Student: The target is a phage tail assembly chaperone-like domain-containing protein from Pseudomonas oryzihabitans. Its site spans strands and loops near the N-terminus, a helix, and a loop near the C-terminus.

The target sequence is: MRYAHFDPISRTILGWLDTEAFSYPELPPTEQLIEVSDTDWELRTGDCWYLHTGDLVTQAPAVDPLLELQGQMRVWRDNQLTTTDRLVTRHRDEVDLGKDTTLTSERYQELLIYRDALRNWPATTGFPKDEQPSPPSWLYN

The starting design, a 66-residue minibinder, is: MSEAARRFFEAYRELAEIVRRGGSLEEVQRVLERMNRAAAGYPELSRVYARTKWKVLAQFAEPKNQ

The predicted pose of the binder on its target:
């Protein structure tokens, strides 16, 4: 299948993928991929492309700055949740196996509190302009 | 410039060098992990990280049997 990979915030086309012809180390999220016609695929080089209301175009669409900021912060928040999923899964596996855990119980609780803050952040009155939830100091050192 | 930004752009420059010299996927993935860690808590850096990640990883696509 041939796809265009778009930035969900700017709607800029970041790249073009052919999953039938190539094996990729990792694929972008499926919600950031749109199927590409043979015509657009053949023309994909040489121009700056955008996704506008489901269509691939070469004219940049107008963007509401507040909606752009909301999108940026939501994408970042989602990435934080996805990135930390591995730590949650590992901890639960270690507990289930009766192993010494990589995270202390205290650090695991801090991680869960951070993830809960991330999940709730878009519903807070300060979103998207206020400072995002801060990760535990140990998480990304 | 913040310490996080300093670490992020150091990793960004290292990544560019690895790509320029034709380095391995493993080298790229290690540096991408460092970039992601430095970008944590900073949405602007995380966005640059995400765009850089996909651009670089696409270069390691392998042809399937046709």
């Amino acid at each position: 299948m041939r796809y265009a990979h778009f930035d969900p915030i700017s709607r800029t086309i970041l790249g073009w993928l052919d999953t039938e012809a190539f094996s990729y180390p990792e694929l972008p999220p499926t919600e950031q991929l749109i199927e590409v016609s043979d015509t657009d695929w053949e023309l994909r080089t040489g121009d700056c492309w955008y996704l506008h209301t489901g269509d691939l175009v070469t004219q940049a669409p107008a963007v509401d700055p507040l909606l752009e900021l909301q999108g940026q912060m939501r994408v970042w928040r989602d990435n934080q949740l996805t990135t930390t999923d591995r730590l949650v899964t590992r901890h639960r596996d270690e507990v289930d196996l009766g192993k010494d855990t990589t995270l202390t119980s205290e650090r695991y609780q801090e991680l869960l509190i951070y993830r809960d803050a991330l999940r709730n952040w878009p519903a807070t009155t300060g979103f998207p302009k206020d400072e995002q939830p801060s990760p535990p100091s140990w998480l990304y050192n | 410039m913040s310490e996080a930004a300093r670490r992020f752009f150091e990793a960004y420059r290292e990544l560019a060098e690895i790509v320029r010299r034709g380095g391995s996927l493993e080298e790229v993935q290690r540096v991408l992990e460092r970039m992601n860690r430095a970008a944590a808590g900073y949405p602007e850096l995380s966005r640059v990280y995400a765009r850089t990640k996909w651009k670089v990883l696409a270069q390691f696509a392998e042809p399937k049997n046709q």

How is each mutation judged?

Tutor: Each round is compared with the parent, the best design so far. All structures and outcomes here are computed predictions, not measurements.

Student: What does K53R do? Binder Lys53, on helix 3, forms a salt bridge with target Glu26.

Tutor: The model finds the mutant less likely to bind, so lysine stays. Arginine keeps that bridge, but binder Arg47 loses its own to target Asp7, which may explain the decline.

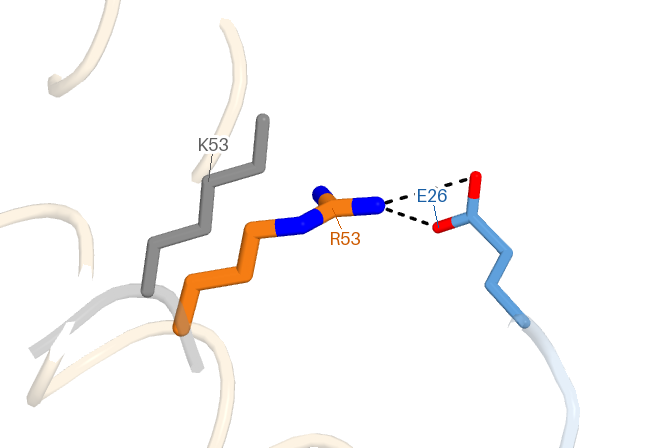
K53R is shown near target Glu26, with the old side chain gray, the new one orange and the target residue blue. Each close-up shows one of several predicted models, with close polar atoms joined by dashes; the text counts only contacts that most of the models share.

Student: And W54L? Binder Trp54 rests against target His5, Glu26, Leu27 and Pro28.

Tutor: Predicted binding becomes less likely, and tryptophan is retained. The mutant cannot be placed reliably, so its contacts are unknown. Leucine is probably too small to replace the broad ring.

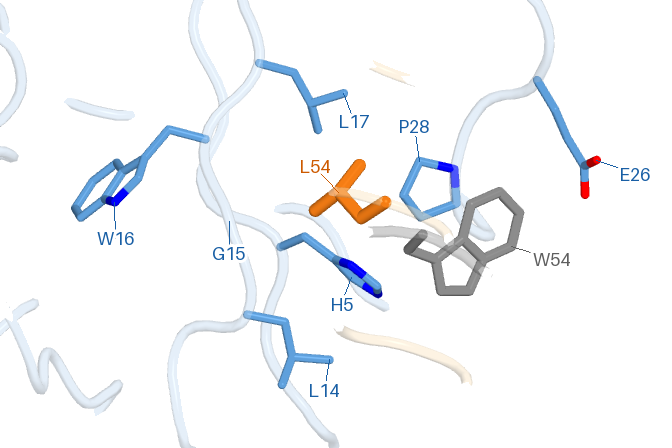
W54L is shown with target residues including His5, Glu26 and Pro28.

Student: G41A changes a loop glycine that grazes target Trp76, Gln132 and Pro135. What follows?

Tutor: By the model, this design is more likely to bind, and it becomes the parent. Ala41 makes a backbone hydrogen bond to target Gln132 and lies against Pro135, perhaps seating the loop better.

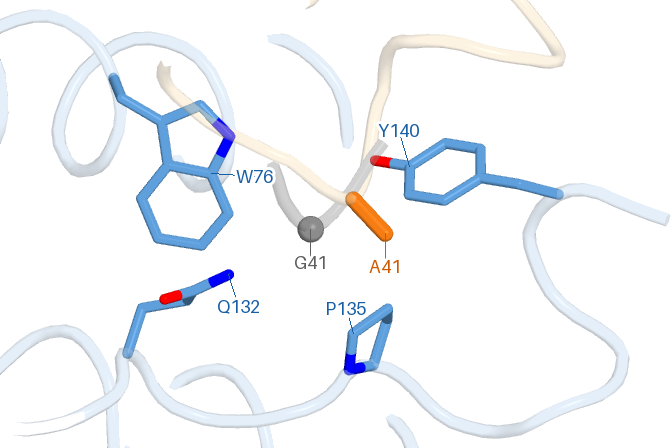
G41A is shown among target Trp76, Gln132, Pro135 and Tyr140.

Student: What about Q66R, at the binder's C-terminus, where glutamine has no lasting target contact?

Tutor: The predicted chance of binding hardly moves, so the parent stands. Arginine finds no steady partner either.

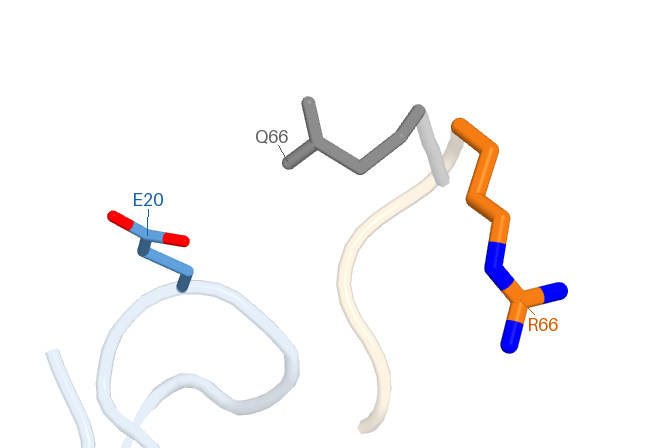
Q66R is shown with target Glu20.

Student: L57R replaces a helix 3 leucine that only brushes target Pro25 and Glu26. How does it fare?

Tutor: It is far less likely to bind, by the model, and is dropped. Arg57 gains a salt bridge with target Glu26, but binder Phe60 comes off target Pro25. The charge pair apparently cannot make up for disturbed nonpolar packing.

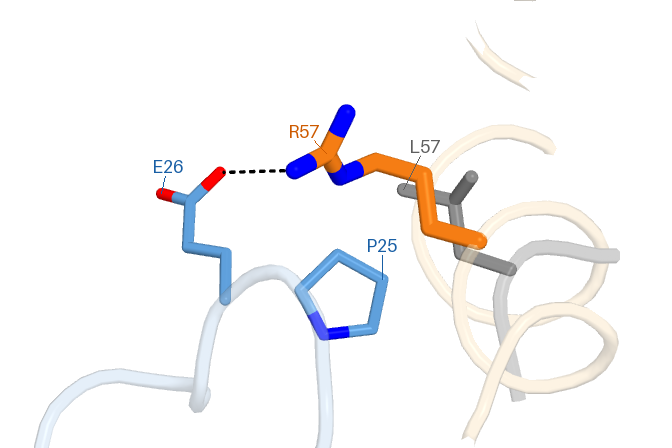
L57R is shown beside target Pro25 and Glu26.

Student: A50L and A58R come together on helix 3, where neither alanine steadily touches the target. What happens?

Tutor: The model rates the pair more likely to bind, and both carry forward. Leu50 meets target Asn79, while Arg58 hydrogen-bonds to the backbone of target Leu14 and lies along Gly15 and Leu17. Binder Asn36 gains hydrogen bonds to target Asn79 and Thr83, and binder Leu57 settles on target Pro25, though binder Ala41 leaves target Pro135. The longer side chains probably fill gaps, but neither can be credited alone.

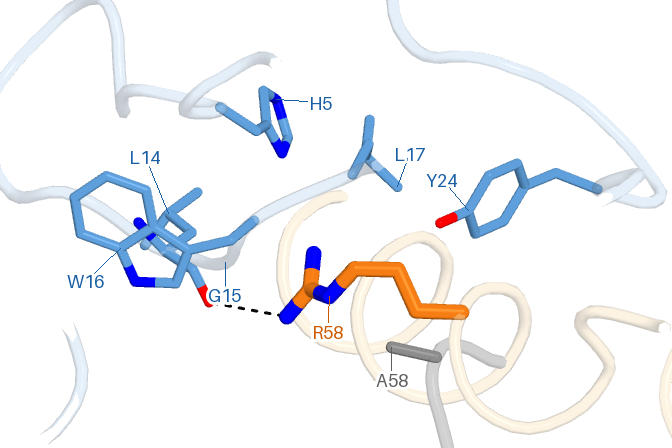
A58R is shown with target residues including Leu14, Gly15 and Leu17.

Student: What of N36Q with A61T? Asn36, on helix 2, has those two hydrogen bonds, and loop residue Ala61 touches target Phe22 and Tyr24.

Tutor: Together they make binding less likely in the model, and neither is kept. Thr61 preserves its contacts, but Gln36 has no steady partner, and binder Leu50, Trp54 and Phe60 each lose packing. Glutamine may be too long here, though its effect is not isolated.

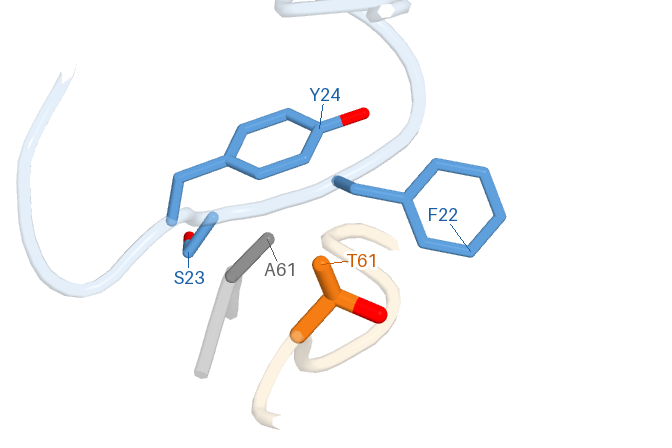
A61T is shown beside target Phe22, Ser23 and Tyr24.

Student: And S46K with Y49S? On helix 3, Ser46 lightly contacts target Trp76, and Tyr49 just reaches target Asn79.

Tutor: This variant is predicted to be much less likely to bind and is discarded. Neither new residue holds a contact, and the binder shifts. Its Asn36 loses both hydrogen bonds, and its Ala40 loses a backbone bond to target Trp76. One or both original residues may help position the binder.

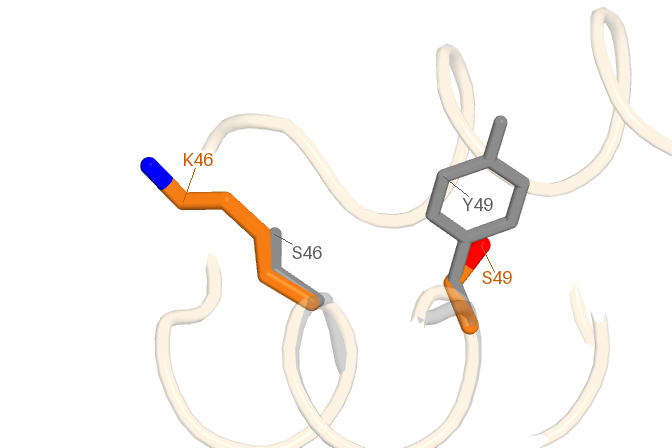
S46K and Y49S are shown with the old binder laid onto the new pose.

Student: This round pairs E44L with E62W. Binder Glu44 skims target Gln72, and binder Glu62 bonds backbone to backbone with target Ser23.

Tutor: Modelled binding is about as likely as before, so both glutamates stay. The contacts persist, which makes sense at position 62, since a backbone bond need not depend on the side chain.

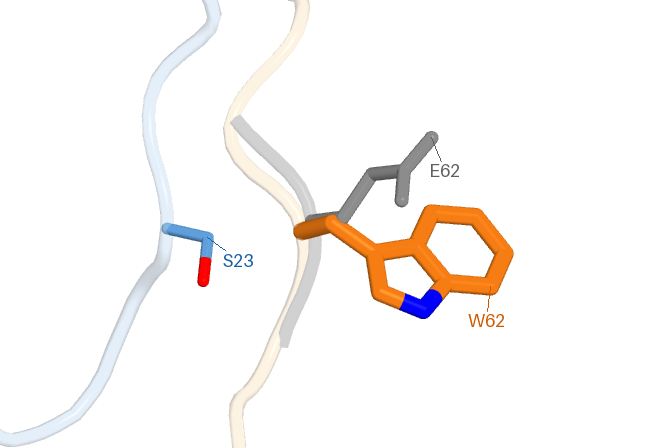
E62W is shown beside target Ser23.

Student: How about N36D with L57D? In the parent, Asn36 bonds to target Asn79 and Thr83, and Leu57 sits on target Pro25.

Tutor: The model makes this one far less likely to bind, and the parent remains. Asp36 loses those bonds. Asp57 still touches target Pro25 but brings negative charge close to Glu26. A few contacts appear elsewhere, while binder Leu50, Trp54 and Phe60 lose packing. Repulsion and the missing bonds could both contribute.

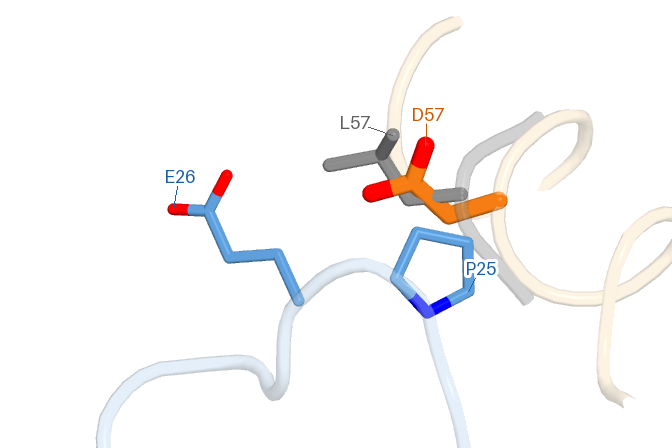
L57D is shown near target Pro25 and Glu26.

Student: A40G trims a loop alanine that touches target Tyr140 and bonds through its backbone to target Trp76. What is the result?

Tutor: Binding is more likely, by the model, making this the new parent. Gly40 gives up target Tyr140 but makes backbone bonds to both Trp76 and Gln80, and binder Ala41 regains target Pro135. Glycine's flexibility may let the loop fit more closely.

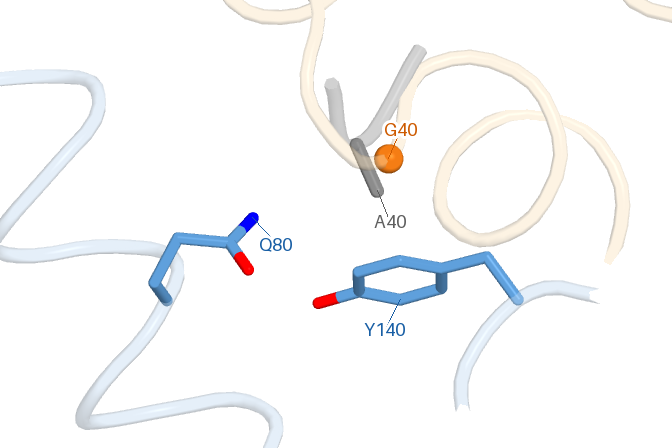
A40G is shown with target Gln80 and Tyr140.

Student: What does R37K do, where the helix 2 arginine only grazes target Tyr140?

Tutor: It leaves the predicted likelihood of binding essentially unchanged and is not adopted. Lysine stays peripheral, brushing target Tyr140 and Asn141.

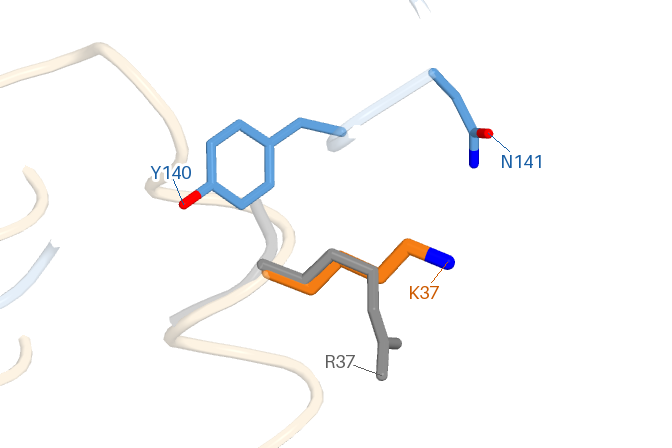
R37K is shown near target Tyr140 and Asn141.

Student: And R51Q with L57M? Binder Arg51 forms a salt bridge with target Asp7 and touches Leu14, while binder Leu57 rests on target Pro25.

Tutor: The model sees about the same chance of binding, so the parent holds. Gln51 hydrogen-bonds to target Asp7 and still touches Leu14, and Met57 contacts target Pro25 and Glu26. Each may be an adequate substitute.

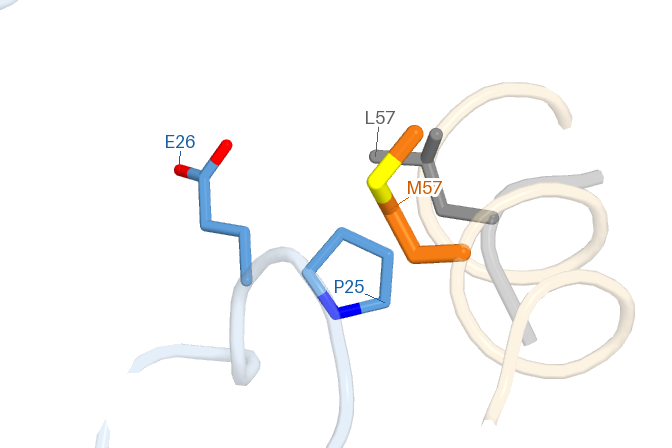
L57M is shown beside target Pro25 and Glu26.

Student: L57M now comes with F60L. Both original residues lean on target Pro25. How does that compare?

Tutor: It is about equally likely to bind, by the model, and is set aside. Both replacements keep target Pro25, with Met57 also reaching Glu26, suggesting some freedom among nonpolar side chains. A salt bridge from binder Glu33 to target Arg86 disappears without evident cost.

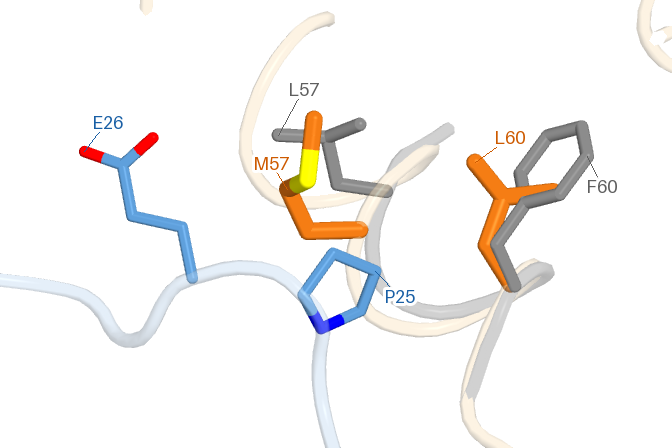
L57M and F60L are shown with target Pro25 and Glu26.

Student: What about R37L with K64Y? Arg37 skims target Tyr140. Lys64, in the binder's tail, hydrogen-bonds to the backbones of target Thr19 and Ala21 and lies along Ala21, Phe22 and Ser23.

Tutor: Predicted binding is neither clearly more nor less likely, so neither carries forward. Leu37 grazes target Thr83 and Tyr140. Tyr64 loses the bond to target Thr19, keeps the other contacts and adds Glu20, possibly an even trade.

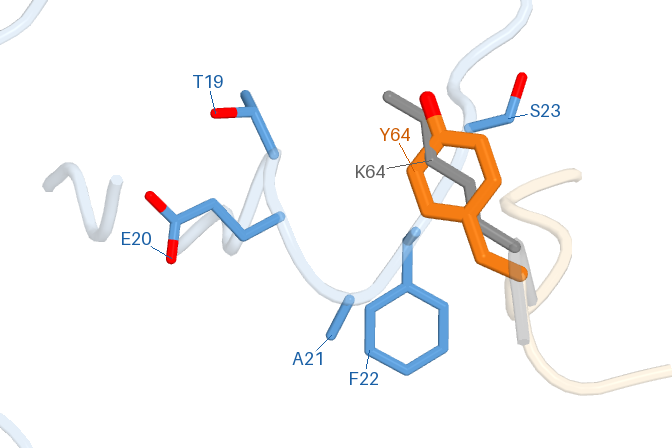
K64Y is shown along target Thr19 through Ser23.

Student: And N36E alone, replacing the asparagine that bonds to target Asn79 and Thr83?

Tutor: That design is less likely to bind, according to the model, so asparagine stays. Glu36 keeps target Thr83 and forms a salt bridge with Arg86, but the Asn79 bond goes, as does binder Glu33's bridge to target Arg86. A short, neutral amide seems to fit best, consistent with the glutamine and aspartate rounds.

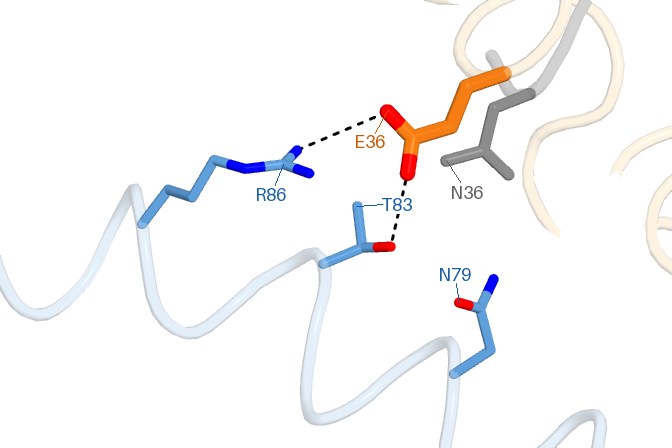
N36E is shown with target Asn79, Thr83 and Arg86.

Student: Which design is best overall?

Tutor: The one carrying A40G, G41A, A50L and A58R, which by the model is far more likely to bind than the start and has a confidently predicted interface.

Its sequence is: MSEAARRFFEAYRELAEIVRRGGSLEEVQRVLERMNRAAGAYPELSRVYLRTKWKVLRQFAEPKNQ

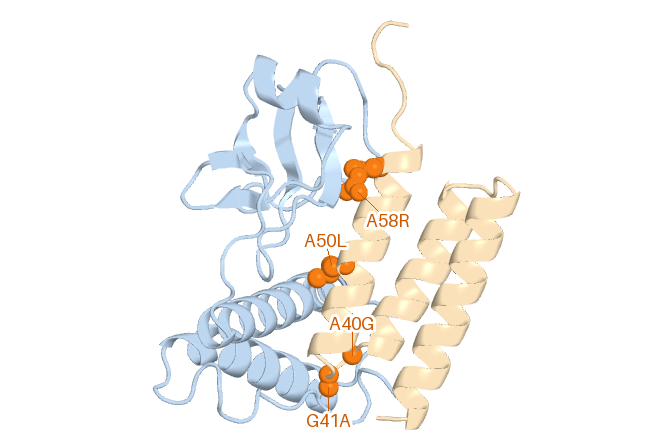
The final complex is shown with the target pale blue, the binder pale orange and side chains that differ from the start as orange spheres.

Student: So what does this target want from a binder?

Tutor: The predictions favor nonpolar packing from helix 3 onto the target's proline-rich loop, Pro25 to Pro29, with tryptophan at binder position 54 and hydrophobic side chains at 57 and 60. Around these, binder Arg47 and Arg51 pair with target Asp7, though glutamine seems tolerated at 51, and binder Lys53 pairs with target Glu26. Binder Leu50 and Arg58 are favored together.

Against the target's helix and C-terminal loop, they favor asparagine at binder position 36 and a small Gly40 and Ala41 that offer backbone hydrogen bonds, with binder Pro43 packed against target Trp76. The binder's tail adds backbone bonds at 62 and 64 and appears to accept other side chains there.

They disfavor charge at 57, leucine at 54, arginine at 53, glutamate at 36, and S46K combined with Y49S. A new salt bridge does not ensure better predicted binding when it displaces contacts already in place.